Mutations in an antibody Fv against a Ruminococcus cyclic nucleotide-binding domain-containing protein

The target is a cyclic nucleotide-binding domain-containing protein from Ruminococcus.

Target sequence: MKFTLTVKKKLSNVEFGAAEPCTNVSPDGSFEADSLPFARRDCNAYVRAWCEGHGLKMRTQKDWAKNMRTKALEKQVMVQNGDKPETYVFVLEG

Starting Fv, numbered sequentially along each chain: VH: QVQLQESGPGLVAPSQSLSITCTVSGFSLTSSYMNWVRQPPGKGLEWLGMISSSGSTSYNSALKSRLSISKDNSKSQVFLKMNSLHTDDTARYYCARRRGIALYYWGQGTTVTVSS VL: DIVLTQSPASLSASVGETVTITCRASGNVAAFLAWYQQKQGKSPQLLVYYAETLGDGVPSRFSGSGSGTQYSLKINSLQPDDFGSYYCQHVSSKSSTFGGGTKLEIK

In silico complex, binder last:
């Protein structure tokens, strides 16, 4: 099965930055997994690696939850960027 | 069940071309990244290149002038071609299916000997 | 291009021992690193990906660790079936590379 992972920065409770593909292993953020549970597990590991590659220290994270409007699974991750707390939302579609 | 099997010529003369076919089952090439890896006798693994689900290719920079990877989605086959062979190209050639960033599924490999 | 240097190139150990194999990258690979085991005459098999995540069915006595340019594979309580060669791999969107390998032999 083919899945796509994108990431956007949370700017406020209602405003987000542009969604960008997670391009570390493919240009469009696509990857394959045998099922959605496998895709979520791989994305958990990817999220940790993505934060490390961007110099972000992961502080807390929420489990994947379905966005009822878009039907995508979303994972909110709170990080420390130097002295600044930031929040990113990873969006898994497939 | 996911299966991959390489089929190649066995023996090839120097300066000729190598063609290897990877036949797959249990998954679709339209949703899979496929990789080629070789291993010379007694030596380590060398990545050759890959083909994406959409057909985009990338190659080992040291070898890319001699390599071509293609596929036929309807036949469930991936193809490796290497031109201008020399004896250093003697190796076992593997196809592998990517899952996430890892090569989870490997064929058994096929041995190609480049010799006069 | 990233170059991966594995050490040691070969290692002898006894059943029941714990061993550690290292992989040093020429640049930051940000945990986009996998480990493979290859037994004599067999295809490689995935052990670890994303530096520390075990592959499906891999025993917990295998563990990966590291960040940046330094990575390790640890094998606790070696079993007879663990002898063979081990490779690290870095994957990017444009390319991939393997380390030179580590041969693990029975003492």
């Amino acid at each position: 099965m083919k899945f796509t992972l994108t990431v956007k920065k949370k700017l406020s409770n209602v405003e987000f930055g542009a969604a960008e593909p997670c391009t570390n292993v493919s240009p469009d953020g696509s990857f394959e997994a045998d099922s959605l549970p496998f895709a979520r597990r791989d994305c958990n590991a990817y999220v940790r690696a993505w934060c490390e590659g961007h110099g972000l220290k992961m502080r807390t994270q929420k489990d994947w939850a379905k966005n009822m409007r878009t039907k995508a699974l979303e994972k909110q991750v709170m990080v420390q960027n130097g002295d600044k707390p930031e929040t990113y939302v990873f969006v898994l579609e497939g | 069940q996911v299966q991959l099997q390489e089929s190649g010529p066995g023996l090839v003369a120097p300066s000729q071309s190598l063609s290897i076919t990877c036949t797959v089952s249990g998954f679709s090439l339209t949703s899979s990244y496929m990789n080629w890896v070789r291993q010379p006798p007694g030596k380590g693994l060398e990545w050759l290149g890959m083909i994406s689900s959409s057909g985009s290719t990338s190659y080992n920079s040291a070898l890319k002038s001699r390599l071509s990877i293609s596929k036929d989605n309807s036949k469930s086959q991936v193809f490796l071609k290497m031109n201008s062979l020399h004896t250093d190209d003697t190796a076992r050639y593997y196809c592998a299916r990517r899952r996430g960033i890892a090569l989870y599924y490997w064929g058994q490999g096929t041995t190609v000997t480049v010799s006069s | 291009d990233i170059v991966l240097t594995q050490s040691p190139a070969s290692l002898s150990a006894s059943v029941g021992e714990t061993v550690t194999i290292t992989c040093r990258a020429s640049g930051n690979v940000a945990a986009f690193l996998a480990w493979y085991q290859q037994k004599q005459g067999k295809s490689p098999q995935l052990l670890v990906y994303y530096a520390e995540t075990l592959g499906d069915g891999v025993p917990s006595r295998f563990s990966g660790s590291g960040s940046g340019t330094q990575y390790s594979l640890k094998i606790n309580s070696l079993q007879p079936d663990d002898f063979g060669s081990y490779y690290c791999q870095h994957v990017s969107s444009k390319s991939s590379t393997f380390g030179g390998g580590t041969k693990l032999e029975i003492k």

All structures and binding changes described here are computational predictions, not laboratory measurements.

Trial 1. The VH S32→D/VL Y50→I variant is predicted to bind the target far less avidly than the incumbent, here the starting Fv. VL Y50, in CDR-L2, rests against target helix residues A45 and Y46, while VH S32, in CDR-H1, only grazes target E32. Isoleucine may cover the helix poorly, and aspartate may be repelled by E32, but the variant yields no reliable model in which to check either idea.

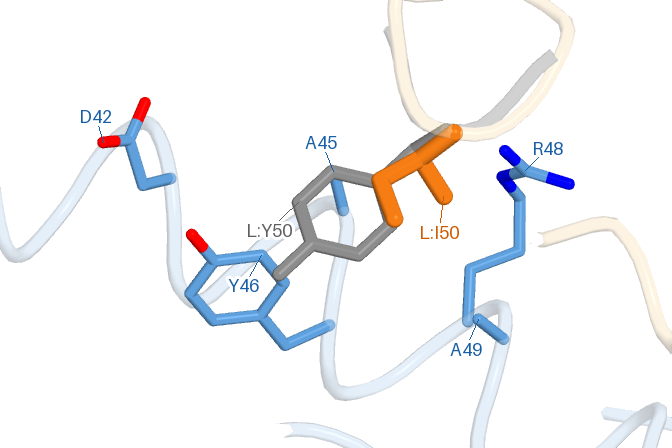
VL Y50→I beside target A45, Y46, R48 and A49, with the old side chain in gray, the new one in orange and target residues in blue. Only one of the repeated predictions is pictured each time, with dashes for its possible hydrogen bonds; the text goes by what most predictions agree on, which may be fewer bonds.

Trial 2. The VH S31→T/VL A31→V variant shows greatly reduced predicted binding. VH S31 lies against target M1 and K2, and VL A31, in CDR-L1, against target A49. Both replacements add a branch close to the backbone, which may crowd these sites, although the complex cannot be modelled with confidence.

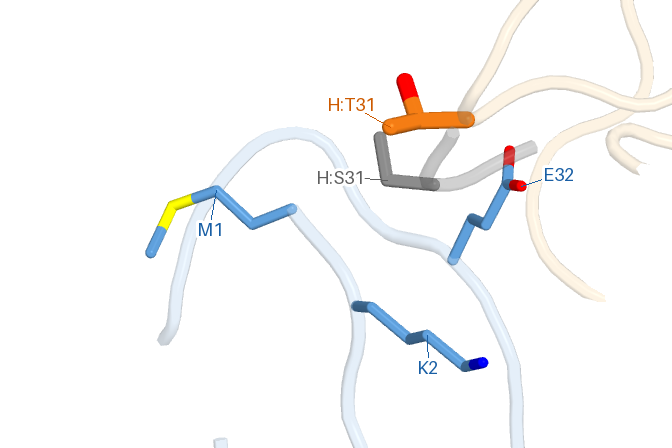
VH S31→T near target M1, K2 and E32.

Trial 3. In the prediction, VH Y33→E/VH R98→Y appears to compromise binding. VH Y33 packs against target S26 and hydrogen-bonds to target S30 and E32, while VH R98, in CDR-H3, bonds to the backbone of target V25. Their replacements make only glancing contact, and VH R97 and Y105 lose their bonds to target D34. Adding an acid and removing a base probably suits this acidic patch poorly.

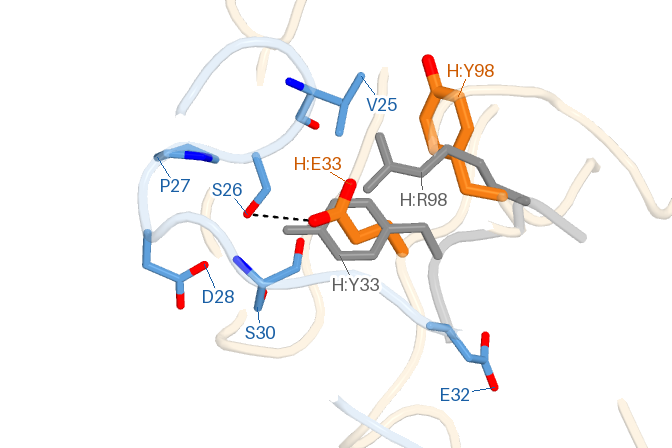
VH Y33→E/VH R98→Y near target V25, S26, S30 and E32.

Trial 4. For VH Y104→R/VL E52→P, the predicted effect on binding is strongly unfavorable. VL E52 forms a salt bridge with target R48, which proline cannot do, and so rigid a residue may also strain CDR-L2. VH Y104 brushes target R41, so arginine there could bring like charges together. Without a dependable structure, these explanations remain conjecture.

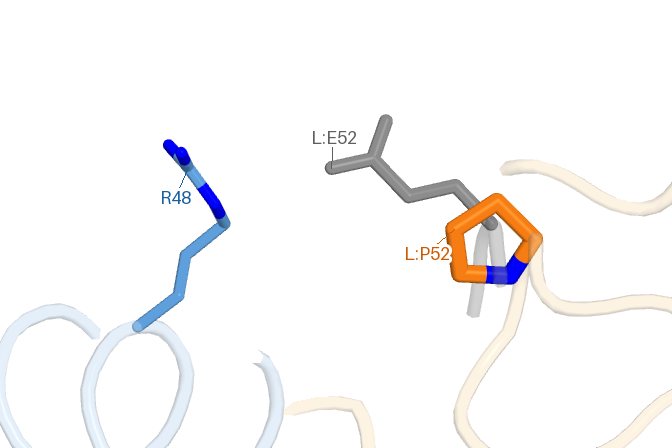
VL E52→P beside target R48.

Trial 5. Should VH S31→Y/VL A31→L/VL F32→N be adopted, the target is expected to be held much more weakly. The VL F32 ring covers target N24, V25, Y46 and A49, a surface that the small, polar asparagine is unlikely to match. The other mutations put bulk where small residues meet target M1, K2 and A49. No convincing arrangement of the complex emerges.

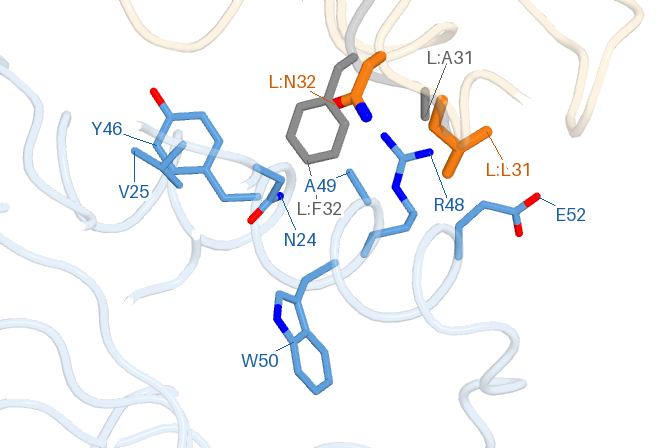
VL A31→L/VL F32→N near target N24, V25, Y46 and A49.

Trial 6. The VL A31→S/VL T53→V variant is predicted to bind the target more avidly than the incumbent, and replaces it. VL S31 trades alanine's packing on target A49 for a hydrogen bond to target E52, against which VL A30 now also packs. VL V53 remains peripheral, near target A45, and VH Y33 loses its backbone bond to target E32. Serine plausibly helps by offering a hydroxyl with little added bulk, though its effect is not isolated.

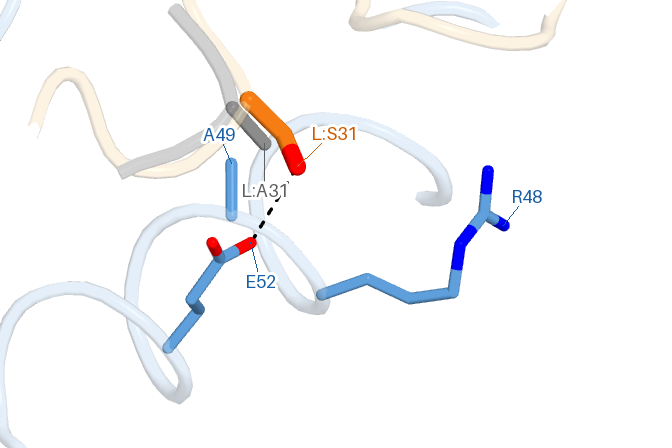
VL A31→S near target R48, A49 and E52.

Trial 7. The VH S31→D/VH S32→Y/VH G100→S variant shows improved predicted binding and becomes the incumbent. Where serine hardly reached the target, VH Y32 packs against target E32 and hydrogen-bonds to D34 and the backbone of M1 and A33. VH D31 settles against target M1. VH S100 keeps glycine's backbone bond with target E32 and adds packing on target D42, while VH Y105 loses its bond to D34. Tyrosine's reach offers the clearest explanation, but all three mutations may contribute.

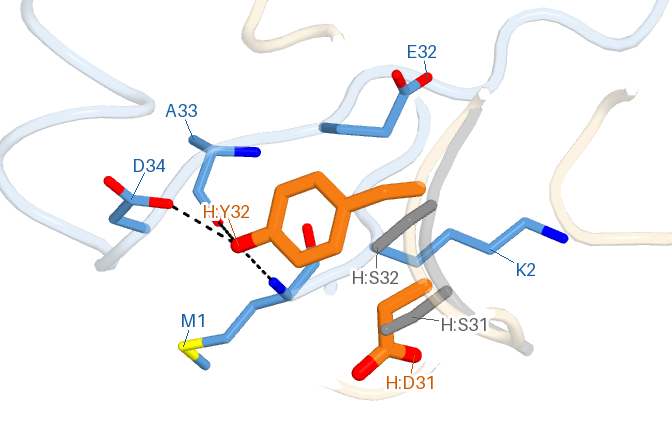
VH S31→D/VH S32→Y near target M1, K2, E32, A33 and D34.

Trial 8. As modelled, VL Y49→F/VL Y50→V appears to compromise binding severely. At framework position 49, phenylalanine still packs on target D42 but lacks the hydroxyl that bonded to it. VL V50 keeps contact with target A45 and Y46 but no longer reaches A49, and VH R98 loses its bond to the target V25 backbone. The helix seems to favor at least one of these tyrosines over a purely nonpolar substitute.

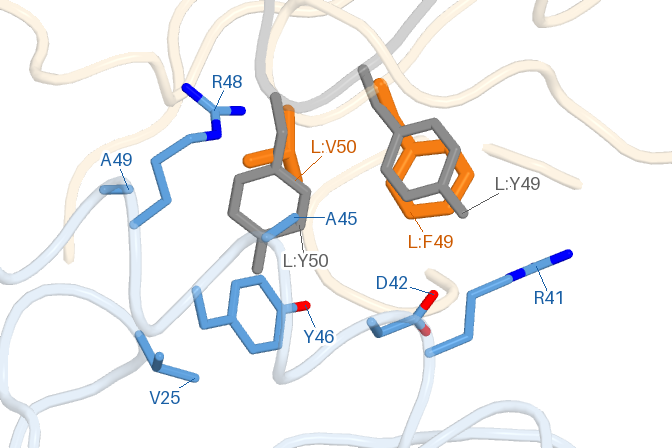
VL Y49→F/VL Y50→V against target D42, A45, Y46 and A49.

Trial 9. The computed verdict on VH Y32→S/VL S31→A is strongly unfavorable. Both mutations restore starting residues. VH S32 makes no lasting contact with the target, VL A31 cannot hydrogen-bond to target E52, and the salt bridge from VH R97 to target D34 disappears. A new bond from VH S100 to target D42 does not compensate. The result supports the pair VH Y32 and VL S31 without separating their contributions.

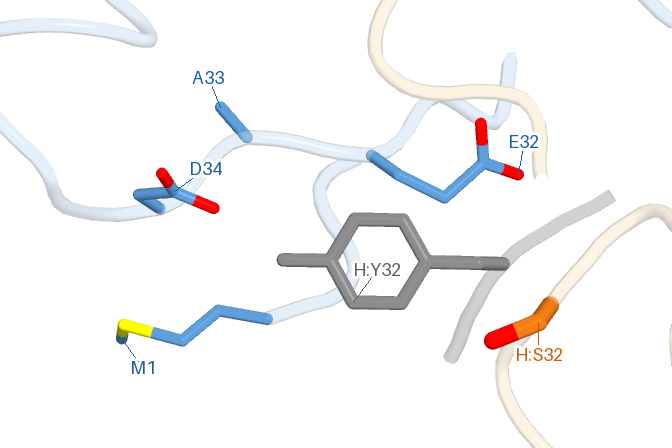
VH Y32→S near target M1, E32, A33 and D34.

Trial 10. With VH D31→S/VL A30→G/VL V53→T, the target is predicted to be held far more weakly. Packing by VH D31 on target M1 and by VL A30 on target E52 fades to slight contact, while VL position 53 stays marginal. Glycine may also loosen CDR-L1, but these modest changes do not fully explain so large a drop.

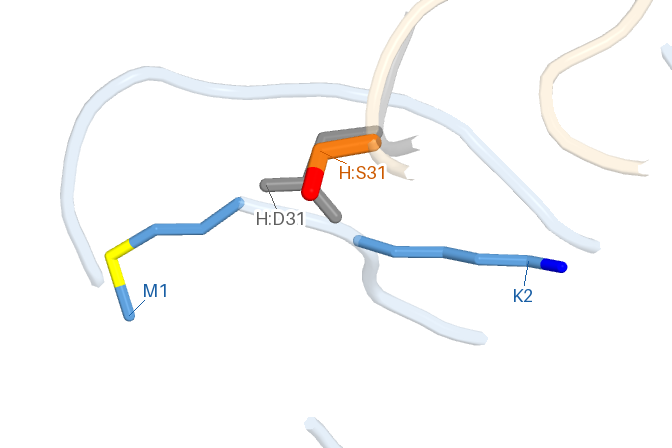
VH D31→S near target M1 and K2.

Trial 11. The VH Y32→N/VL Y50→R variant is expected to bind much less avidly than the incumbent. Asparagine is probably too short to link target M1, A33 and D34 as VH Y32 does. Arginine replaces the ring lying on target A45, Y46 and A49 with a positive charge near target R48. The variant's binding geometry is too uncertain to confirm either problem.

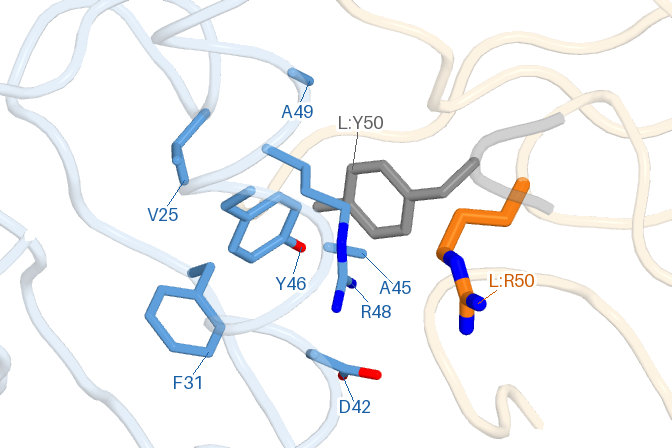
VL Y50→R near target A45, Y46, R48 and A49.

Trial 12. The VH I101→V/VH Y105→L/VL S93→N variant shows sharply reduced predicted binding. In CDR-L3, VL N93 preserves serine's bonds to the backbone of target T23 and N24, but its packing shifts from S26 and P27 to V25 and S26. VH V101 gains packing on target V25, VH L105 loses tyrosine's faint contact with target D34, and VH Y32 releases the target M1 backbone. These small shifts leave the size of the loss largely unexplained.

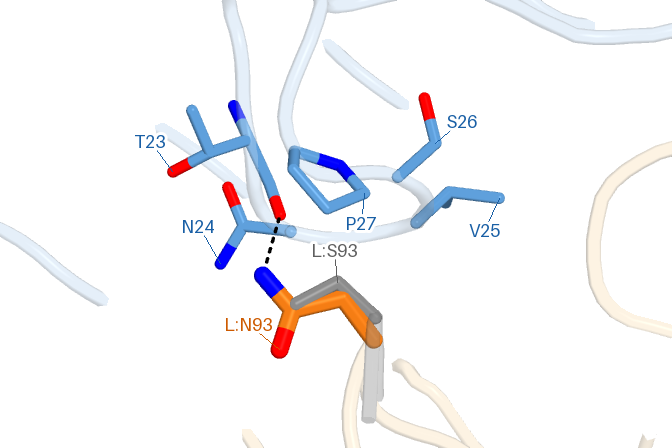
VL S93→N along target T23, N24, V25, S26 and P27.

Trial 13. In the prediction, VH M34→V/VH Y104→F appears to boost binding, and the variant becomes the incumbent. Neither position contacts the target consistently, before or after. Nearby, VH R99 gains packing on target F38 and moves its salt bridge from target D34 to D42, while VH Y33 and VL Y50 lose some packing. The benefit is presumably indirect, perhaps through altered support for the VH loops.

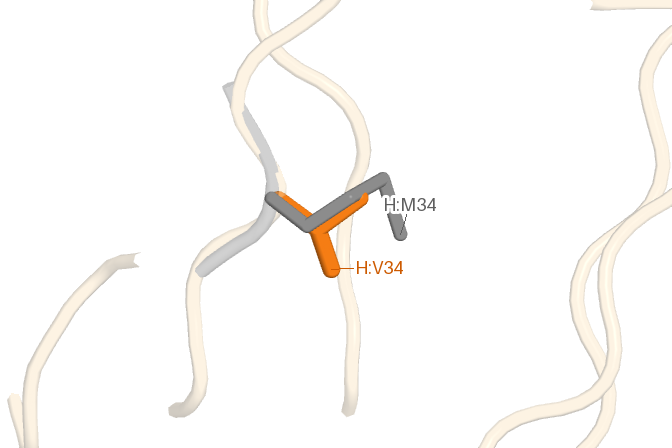
VH M34→V, with no target residue close enough to be drawn.

Trial 14. The predicted effect of VL F32→L/VL E52→A/VL S92→N on binding is unfavorable. VL L32 still meets target N24 and A49 but loses Y46, and VL A52 gives up the salt bridge to target R48. VL N92, like serine, only skims the target. VH Y33 and R98 also lose their bonds to target S26. The missing ring and charge probably outweigh small gains elsewhere, such as VH I101 packing on target V25.

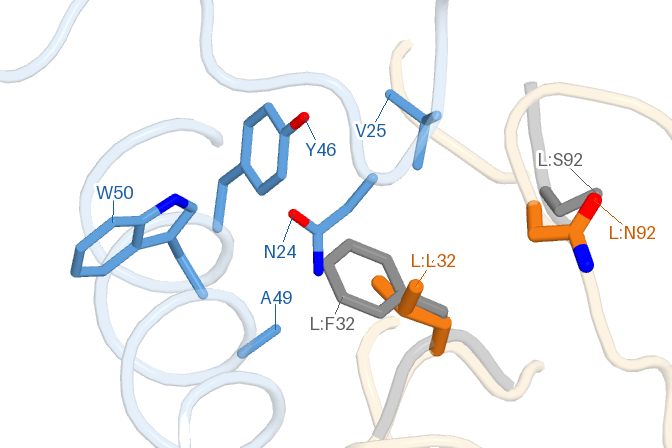
VL F32→L/VL S92→N near target N24, V25, Y46 and A49.

Trial 15. Should VH Y32→R/VL G55→E be adopted, the target is expected to be held much more weakly. VH R32 packs on target E32 and forms a salt bridge with D34, but forfeits tyrosine's bonds to the backbone of M1 and A33. VH Y33 and S53 also lose hydrogen bonds to the target, while VL position 55 stays out of contact. Complementary charge alone seems not to replace tyrosine's fit, although VL E55 could contribute indirectly.

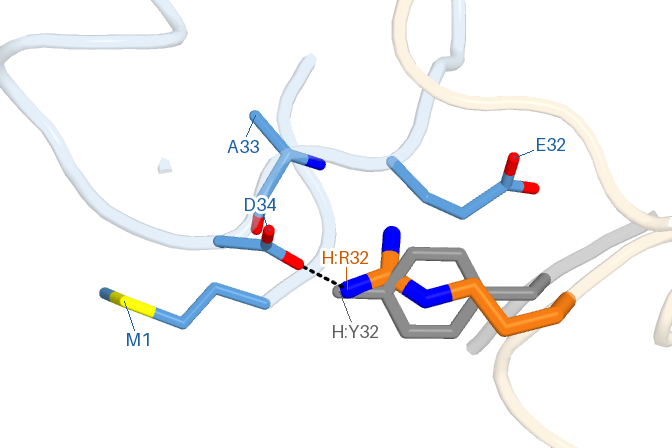
VH Y32→R near target M1, E32, A33 and D34.

The best design overall comes from trial 13 and carries VH S31→D/S32→Y/M34→V/G100→S/Y104→F and VL A31→S/T53→V. Its interface is modelled with confidence, and its predicted binding is far better than that of the starting Fv.

Final Fv: VH: QVQLQESGPGLVAPSQSLSITCTVSGFSLTDYYVNWVRQPPGKGLEWLGMISSSGSTSYNSALKSRLSISKDNSKSQVFLKMNSLHTDDTARYYCARRRSIALFYWGQGTTVTVSS VL: DIVLTQSPASLSASVGETVTITCRASGNVASFLAWYQQKQGKSPQLLVYYAEVLGDGVPSRFSGSGSGTQYSLKINSLQPDDFGSYYCQHVSSKSSTFGGGTKLEIK

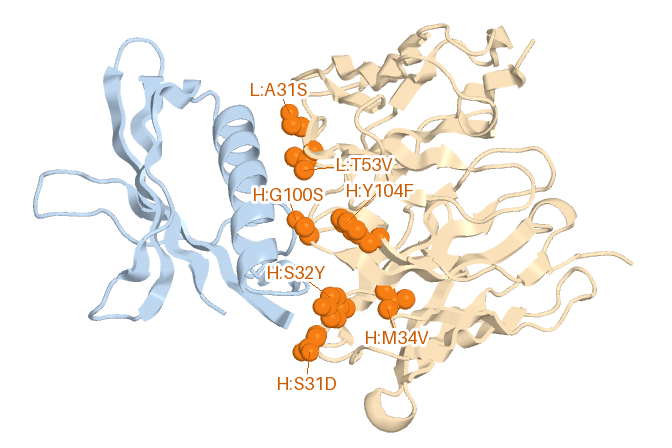
The final complex, with the target in pale blue, the Fv in pale orange and side chains that differ from the start as orange spheres.

On the VH side, the predictions favor hydrogen-bonding aromatics and positive charge against the target's strands and neighboring acids. VH Y32 links target M1, E32, A33 and D34, while VH Y33 bonds to target S26 and E32, and VH S53 to target K2. VH R97, R98 and R99 pair with target D34, E32 and D42, respectively, and VH S100 bonds to the target E32 backbone.

On the VL side, they favor aromatic rings along the target helix, with polar partners around them. VL F32 and Y50 cover target A45, Y46 and A49, and VL Y49 offers a hydroxyl to target D42. Acidic VL E52 and D56 meet target R48 and R41. Small residues suit VL positions 30 and 31, beside target E52, and VL position 93, along the target loop from T23 to P27.

The predictions argue against replacing the contacting aromatics, enlarging VL position 31 with nonpolar groups, or removing the charge of VH R98 or VL E52. Because every trial combines mutations, these preferences are better supported in combination than at any single position.